# Shaping a nanobody against a BrnT family toxin

A leucine on one of the target's helices sits ringed by nanobody side chains. Around it lie aromatic residues, several aspartates and a stretch of β-sheet, which together form our site on a BrnT family toxin from Acetobacteraceae.

Target: MFDWDDAKSDRCFAERGFDFAYAARLFLGDVLERVDDRHDYGETRIQAAGQIDGRPFMVVYTQRDDVTWIISARFMHQKEWNRWQE

Starting nanobody: QVQLVESGGGLVQAGDSLRLSCAASGRTLSNMLVAWFRQAPGKEREFVAAIWTSKTTPYYADSVRGRFTISKDNAKNTVNLRMNSLKSEDTAIYYCAAVYVTINPEDGEIIQKLYWGQGTQVTVSS

A model of the two together, with the target as the first chain:
């Protein structure tokens, strides 16, 4: 199942024009993934890059059993998306 | 193993309504993100609507908002698409898709499990 902090999702909607429920649509297509090791988060975080309606998005999540926790979501710049496909 | 089977397609006139159904076997849809996509001849597959089953409102493509309604029937393990005010540009094969993410118990890798139905044809004549 997909889940998230509702306050974070509402903030994303207010700031960026989409919420985490919209961002979850990224998993209905091909996803490129990297472990997010920029910090020691105390748990494994995954960067997922993919497209929603042809537009590139980045979703950061952590997986605990069958629960996919969305931590953050944003649009990807085209240059960044191109580099992920290399 | 999840199998998705669409039904309810057919030939209708512009302005008519149809109800599509996506039935799942092998796993409940209750914890999955479920969506309808469609593909018209010579075009790429496009998103139509999605429903998440625990915390969220449905999502619609702009071209169908206000005309189509996605809903869930947990008792039947189905997701439905009610299509009102059909137009000729709605003519397409409609596909159900369902996805979840899990950990492979054999090696601990995180895997995306994405399933597609075979599609059901909707044809809207003028």
């Amino acid at each position: 199942m997909f889940d998230w902090d509702d306050a974070k999702s509402d903030r994303c909607f207010a700031e960026r024009g989409f919420d985490f429920a919209y961002a979850a649509r990224l998993f209905l297509g091909d996803v490129l993934e990297r472990v997010d090791d920029r910090h020691d988060y105390g748990e494994t975080r995954i960067q997922a890059a993919g497209q929603i309606d042809g537009r590139p998005f980045m979703v950061v999540y952590t997986q605990r059993d069958d629960v996919t926790w969305i931590i953050s979501a944003r649009f990807m710049h085209q240059k960044e998306w191109n580099r992920w496909q290399e | 193993q999840v199998q998705l089977v669409e039904s309810g397609g057919g030939l209708v006139q512009a302005g008519d309504s149809l109800r599509l159904s996506c039935a799942a076997s092998g796993r409940t849809l209750s914890n999955m993100l479920v969506a309808w996509f469609r593909q018209a001849p010579g075009k790429e597959r496009e998103f139509v609507a999605a429903i998440w089953t625990s915390k969220t409102t449905p999502y619609y493509a702009d071209s169908v908002r206000g005309r189509f309604t996605i809903s869930k029937d947990n008792a039947k393990n189905t997701v439905n698409l009610r299509m009102n005010s059909l137009k000729s540009e709605d003519t397409a094969i409609y596909y159900c898709a369902a996805v979840y993410v899990t950990i492979n118990p054999e090696d601990g890798e995180i895997i995306q499990k994405l399933y597609w139905g075979q599609g059901t044809q909707v044809t809207v004549s003028s």

Nothing here is measured in a lab: every structure and outcome is computed. Numbering runs sequentially along each chain and follows no antibody scheme.

At the start, binder L33, A35, F37, V99 and L114 surround that leucine, target L28. The binder's CDR2 loop covers the target's N-terminal segment and neighbouring helix, while CDR3 reaches the sheet. Each variant is built on the incumbent, the best design so far, and its mutations carry forward only if it does better.

## A35P/K55I/I103T/L114Y

Does A35P/K55I/I103T/L114Y leave predicted binding better or worse than the incumbent's?

Prediction: Much worse. No reliable pose emerges. Binder A35 and L114 normally touch target L28, and I103 meets target Q63. Isoleucine cannot keep binder K55's salt bridge to target D3, and proline may distort the nanobody's strand, but the blame cannot be divided.

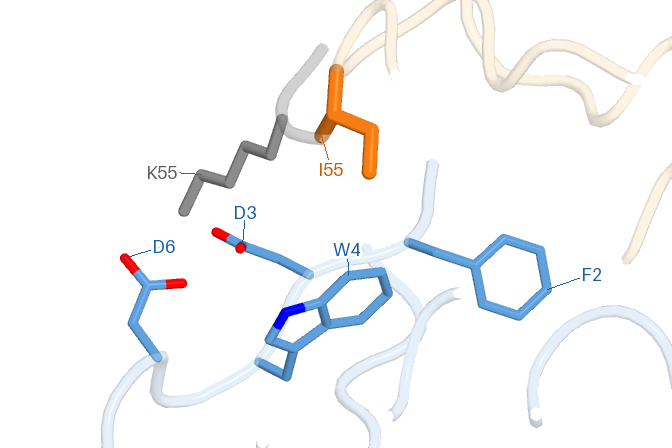
K55I near target F2, D3, W4 and D6, with the old side chain gray, the new one orange and target residues blue. The close-ups each come from a single predicted structure, whose polar contacts are dashed; the text counts only contacts that most of the models share.

## R27K/L33Y

Is R27K/L33Y expected to bind better, worse or the same?

Prediction: Far worse. The complex has no convincing arrangement. In CDR1, lysine keeps the charge that pairs R27 with target D66. The bigger change is at L33, which nestles against target F2, A24 and L28, where tyrosine may be too bulky and polar.

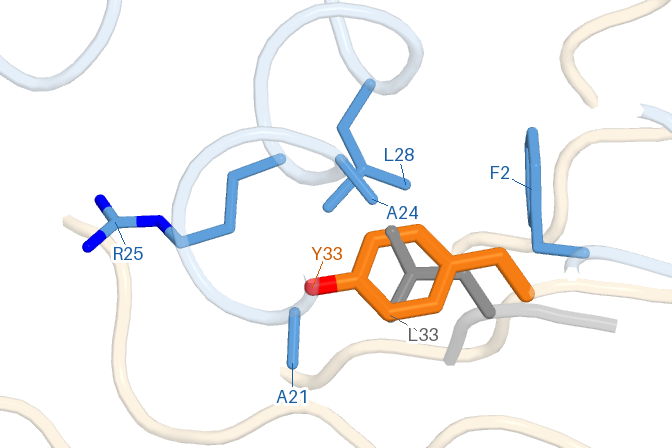
L33Y beside target F2, A24 and L28.

## V101I/I110P

What happens to modelled binding if we introduce V101I/I110P?

Prediction: It increases. In CDR3, I101 keeps valine's contacts with target F27, Y61, Q63 and T68, including the backbone hydrogen bond to Q63, and also reaches F2. Its extra carbon plausibly fills spare hydrophobic space. Binder P110 stays on target I46, trades Y61 and Q63 for E33, and may stiffen the loop. The pair shares the credit and enters the incumbent.

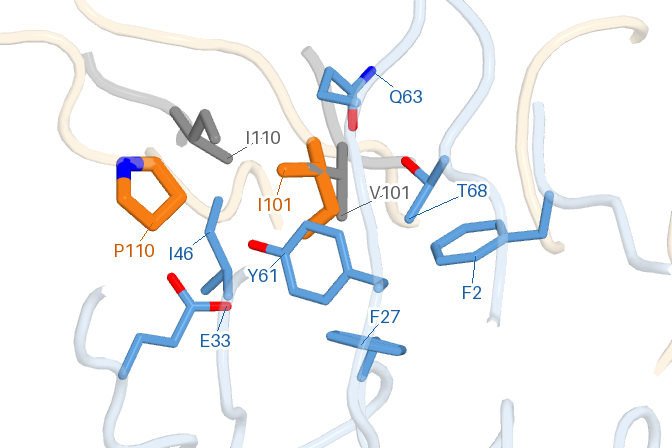
V101I/I110P among target F2, F27, E33, I46, Y61 and Q63.

## K55R/Y100R

Would K55R/Y100R be expected to raise or lower binding?

Prediction: Neither, most likely. Binder K55 has no persistent contact in this incumbent, whereas R55 forms salt bridges with target D3 and D6 and engages W4. However, binder R100 gives up tyrosine's faint touch on target F2, and binder I101 loses F2 too. The gains and losses may cancel.

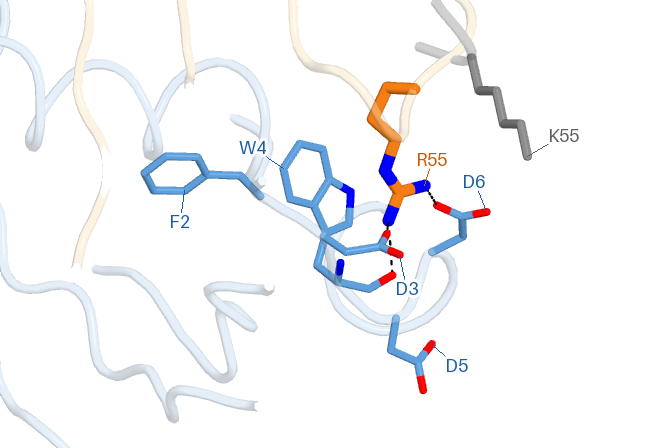
K55R near target D3, W4 and D6.

## W52Y/I103S/P110N/L114F

Does W52Y/I103S/P110N/L114F make predicted binding better or worse?

Prediction: Much worse. Binder Y52 leaves target A21 and A24 for F2, and S103 only grazes target Q63. Binder N110 swaps target E33 and I46 for Y61 and Q63, while F114 loses target G29. New hydrogen bonds at binder 52 and 110 apparently cannot repay the disturbed packing.

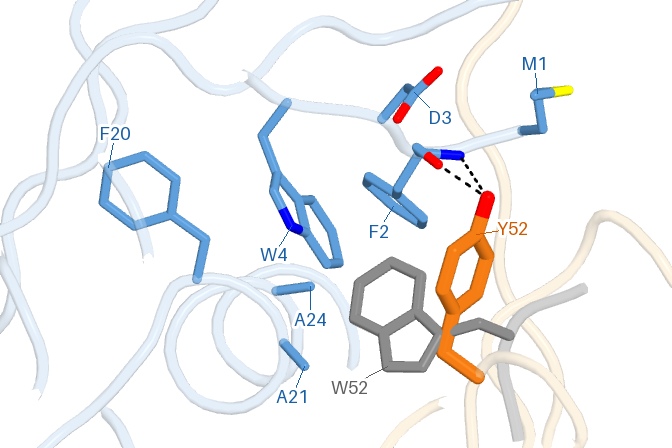
W52Y among target F2, W4, A21 and A24.

## N31D/W52F/V99W/Q112M

Is the computed binding of N31D/W52F/V99W/Q112M better, worse or the same?

Prediction: Far worse. The nanobody finds no dependable placement. Methionine cannot make binder Q112's hydrogen bonds to the backbone of target F27 and G29. Tryptophan may also overfill binder V99's space against target F2, F27 and L28. The effects of the other mutations remain hidden.

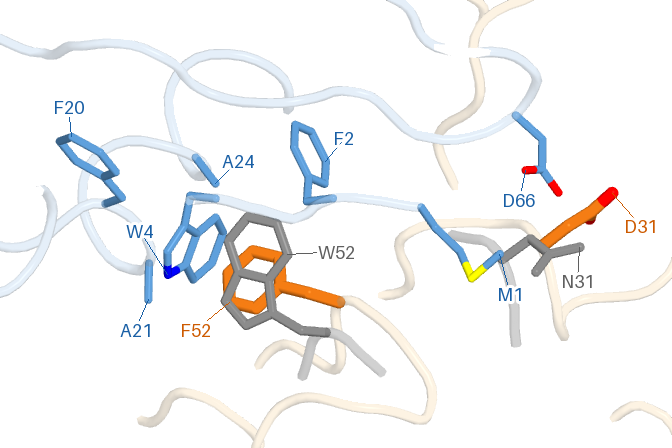
W52F and N31D with target M1, W4, A21, A24 and D66.

## N31D/W52I/S54K/K55R

With N31D/W52I/S54K/K55R, what happens to predicted binding?

Prediction: It increases, and all four mutations join the incumbent. Binder R55 pairs with target D3 and D6. The smaller I52 keeps target W4 and A21 but releases A24, and neighbouring binder T53 shifts from target M1 to W4. Binder D31 retains its backbone hydrogen bond to target M1 despite the like charge of target D66 nearby, while K54 makes no lasting contact.

Since K55R brought no net gain alongside Y100R, its salt bridges may not be the whole explanation.

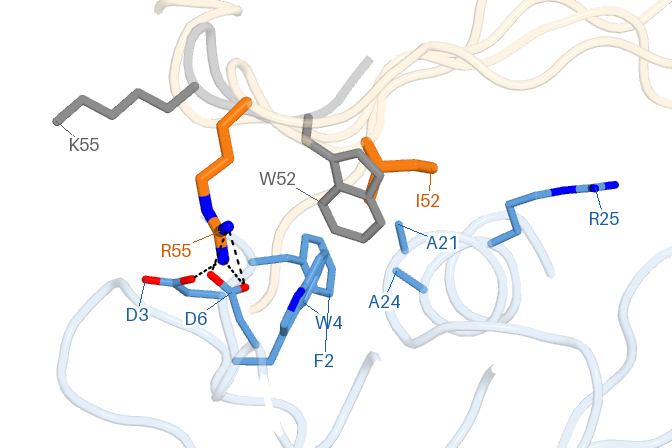
W52I and K55R near target D3, W4, D6 and A21.

## D31I/A35L/I52M/T53I

Relative to the incumbent, should D31I/A35L/I52M/T53I raise or lower predicted binding?

Prediction: Lower it sharply. No trustworthy pose results. Leucine may crowd target L28 where binder A35 fits, and the changes at binder 52 and 53 reshape the surface facing target W4. Added hydrophobicity is no guarantee of fit.

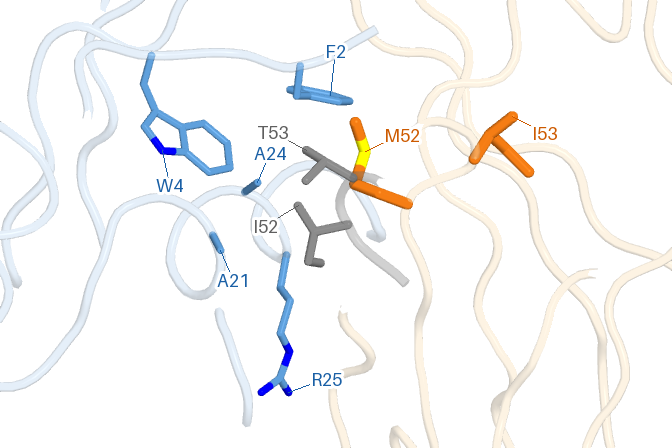
I52M/T53I laid onto the earlier design's pose, near target F2, W4 and A21.

## L33F/I52L

Does L33F/I52L leave modelled binding better or worse?

Prediction: Worse. Binder F33 adds target R25 to leucine's contacts, and L52 adds target F2, but binder T53 loses target W4. The new shapes may nudge CDR2 out of place. Touching more residues need not mean fitting better.

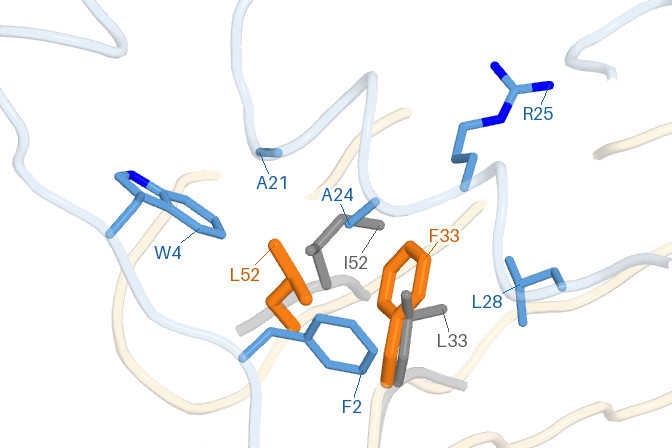
L33F/I52L among target F2, W4, A24, R25 and L28.

## I52Y/Y59F/P110L/L114Q

Is I52Y/Y59F/P110L/L114Q predicted to be better, worse or the same?

Prediction: Far worse. Binder F59 lacks tyrosine's hydrogen bonds to target D19 and the Y22 backbone, and Y52 leaves target W4. Binder Q114 exchanges packing on target L28 and G29 for a hydrogen bond to the L28 backbone. Binder L110 gains target Q63, apparently too little to compensate.

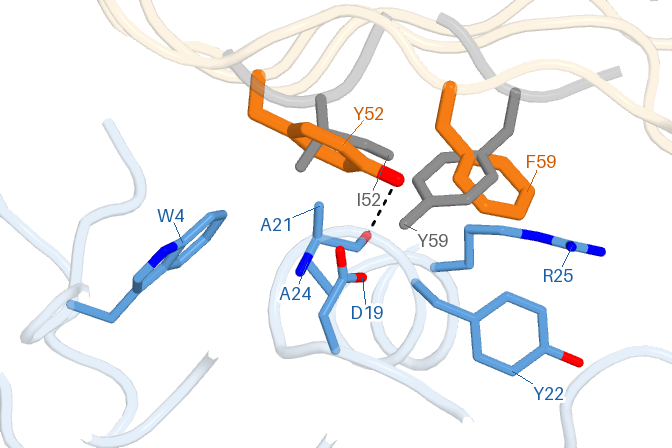
I52Y/Y59F near target W4, D19, A21 and Y22.

## L33D/A50V/Y59F/A97E

What becomes of computed binding with L33D/A50V/Y59F/A97E?

Prediction: It decreases steeply. The model cannot settle on a complex. Binder 33, 50 and 97 all lie by target L28, so this variant brings acidic side chains and extra bulk to a hydrophobic patch. Burying unpaired charges is a likely cost.

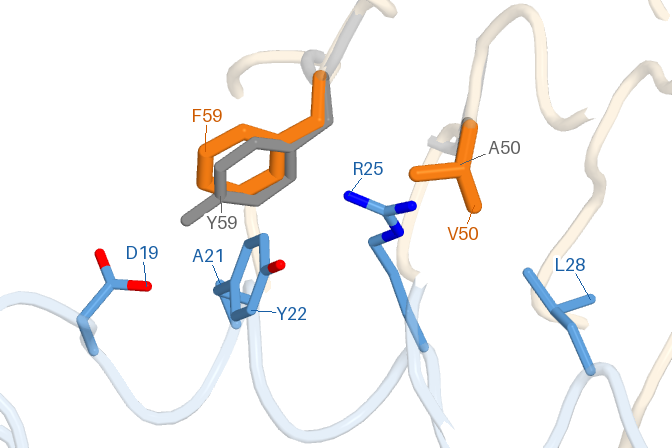
Y59F and A50V laid onto the earlier design's pose, near target D19, Y22 and L28.

## L33F/I52V/V99L/L114Y

Would L33F/I52V/V99L/L114Y be expected to strengthen or weaken binding?

Prediction: Weaken it greatly. Binder V52 keeps target W4 and A21, but F33, L99 and Y114 all press larger side chains against target L28. Binder L99 also reaches target F2 as I101 loses it, and Y114 loses target G29. Crowding is a reasonable inference.

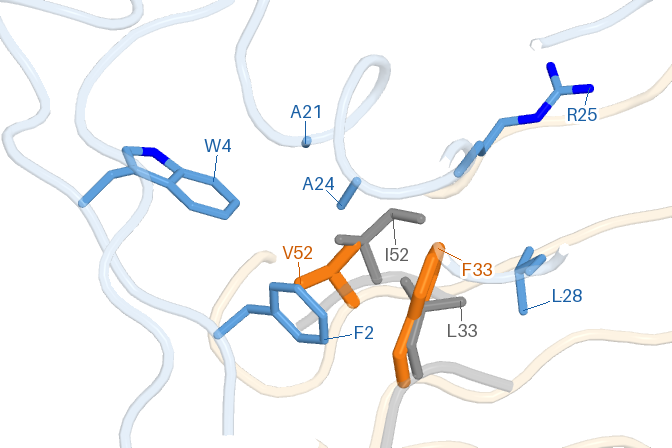
L33F/I52V beside target F2, W4, A21 and L28.

## A35Q/R55K/Y59K/I103L

Is predicted binding better or worse after A35Q/R55K/Y59K/I103L?

Prediction: Much worse. No credible pose is found. Glutamine puts a longer, polar group where binder A35 meets target L28, and lysine removes binder Y59's ring from target A21 and Y22. Either could matter more than the conservative swaps at binder 55 and 103.

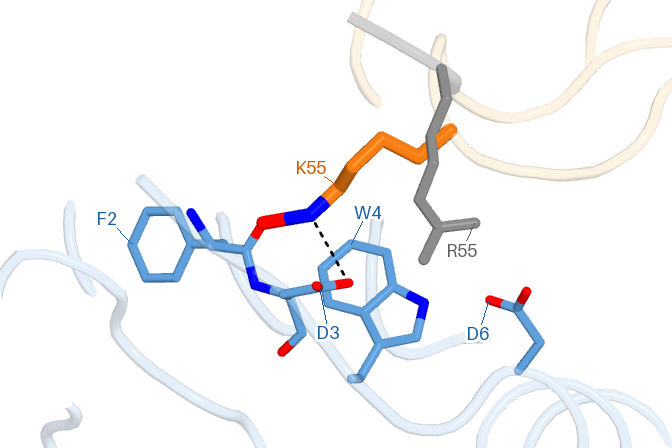
R55K near target D3 and D6.

## T53M/L114V

Is T53M/L114V expected to bind better, worse or equally well?

Prediction: Worse. Binder M53 loses threonine's packing on target F2 and W4. The shorter V114 only brushes target F27 and L28, where leucine rests on L28 and G29. Both sites loosen, although binder R55 picks up target W4.

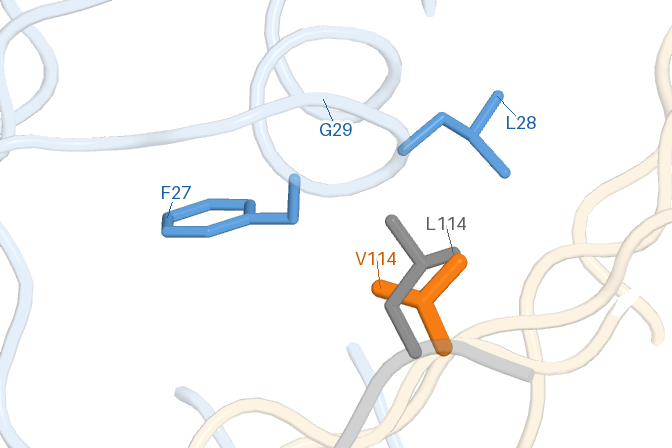
L114V beside target F27, L28 and G29.

## L33M/Y59W

How does modelled binding respond to L33M/Y59W?

Prediction: It stays about level. Flexible M33 preserves binder leucine's contacts with target F2, A24 and L28. Binder W59 loses tyrosine's hydrogen bonds but lies against target Y22 and R25, where its broad ring may make up the difference.

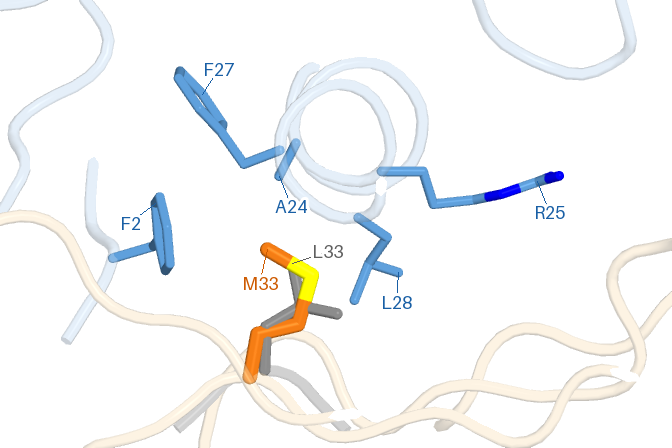
L33M among target F2, A24 and L28.

## R55S/Y59W

Should R55S/Y59W raise or lower predicted binding?

Prediction: Neither, most likely. Binder W59 again rests on target Y22 and R25. Serine gives up binder R55's salt bridges to target D3 and D6, but binder K54 now pairs with D3. A neighbouring positive charge may be able to stand in.

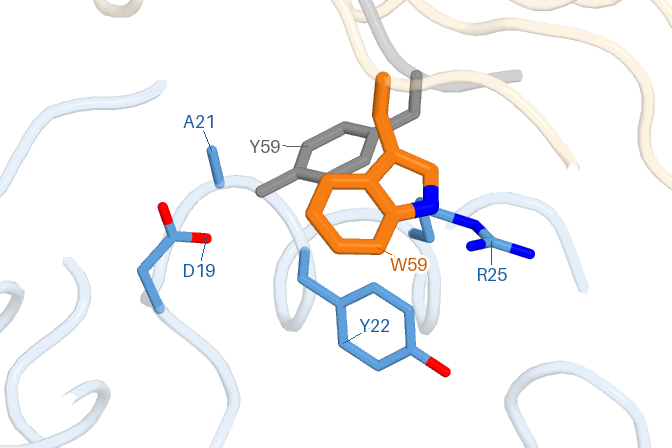
Y59W near target D19, Y22 and R25.

## I52K/Y59R/A97L/I101V

Does I52K/Y59R/A97L/I101V leave computed binding better or worse?

Prediction: Much worse. The nanobody's position becomes uncertain. Charged side chains replace binder I52 and Y59, which cover target W4, A21 and Y22, probably spoiling their packing. Binder L97 also adds bulk near target L28, so the return to V101 cannot be judged alone.

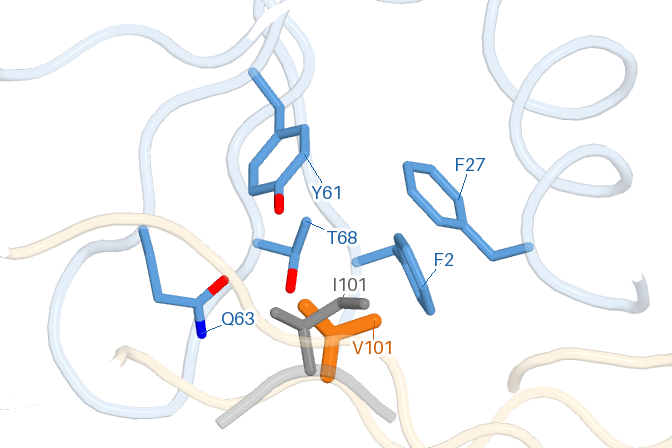
I101V laid onto the earlier design's pose, among target F2, F27, Y61 and Q63.

## T53M/L114H

Is T53M/L114H predicted to bind better, worse or the same?

Prediction: Far worse. Binder M53 again sits idle, so the steeper fall than with T53M/L114V points to histidine. Binder H114 abandons packing on target L28 and G29 and hydrogen-bonds to the F27 backbone. Binder Q112 loses its bonds to target F27 and G29 and turns to E33, suggesting that histidine displaces it.

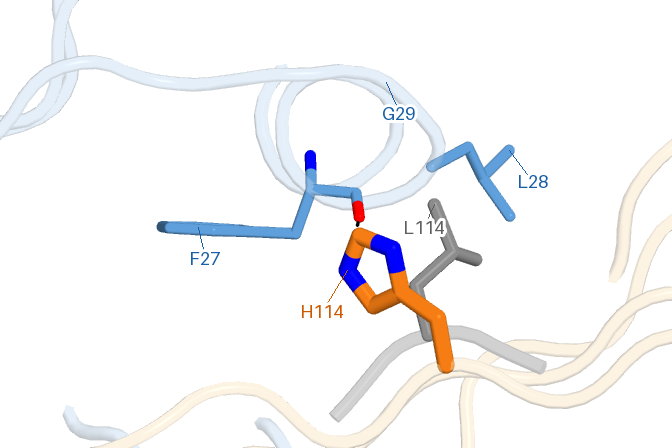
L114H beside target F27, L28 and G29.

## T56G/I103L

What happens to predicted binding with T56G/I103L?

Prediction: It stays about the same. Binder L103 meets target Q63 as isoleucine does. Glycine drops binder T56's contacts with target W4 and A21, while binder I52 gains target A24, perhaps offsetting the loss.

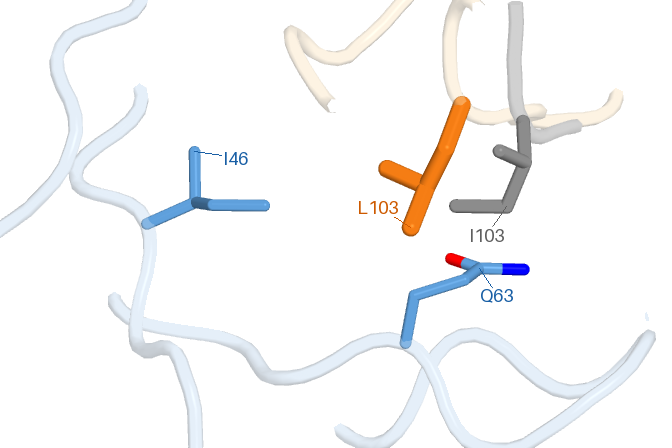
I103L near target I46 and Q63.

## What this target wants

The best design carries N31D/W52I/S54K/K55R/V101I/I110P. Its predicted binding is far better than the starting nanobody's, and its interface is modelled with confidence.

Final nanobody: QVQLVESGGGLVQAGDSLRLSCAASGRTLSDMLVAWFRQAPGKEREFVAAIITKRTTPYYADSVRGRFTISKDNAKNTVNLRMNSLKSEDTAIYYCAAVYITINPEDGEPIQKLYWGQGTQVTVSS

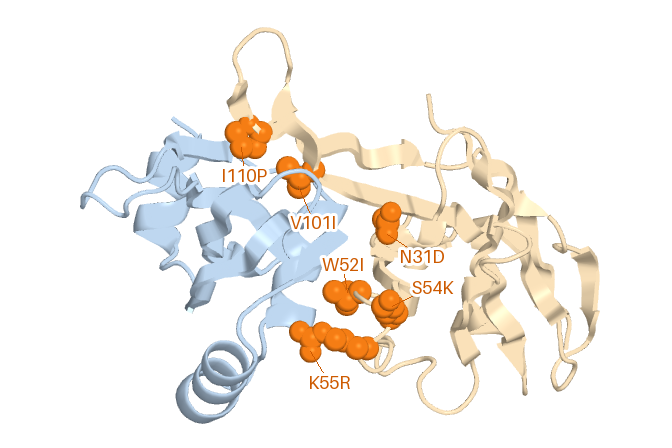
The whole final complex, with the target pale blue, the binder pale orange and side chains that differ from the start as orange spheres.

Because mutations come in groups, most single-position preferences are inferences. Around target L28, the predictions favor a close, nonpolar fit: binder leucine or methionine at 33, alanine at 35, F37, valine at 99 and leucine at 114. Binder Q112 complements these by hydrogen-bonding to the backbone of target F27 and G29.

In CDR3, they favor I101, reaching target F2, F27 and Y61, together with P110 on the sheet. Isoleucine or leucine at binder 103 suits target Q63.

In CDR2, they favor I52 and T53 against target W4, with a positive charge at 55 or 54 for target D3. Binder 59 takes tyrosine or tryptophan against target Y22, while T56 appears dispensable.

The predictions argue against extra bulk or charge around target L28, aromatic rings at binder 33 or 114, and charged replacements at binder 52 or 59. Above all, avoid buying a new hydrogen bond at the cost of snug packing.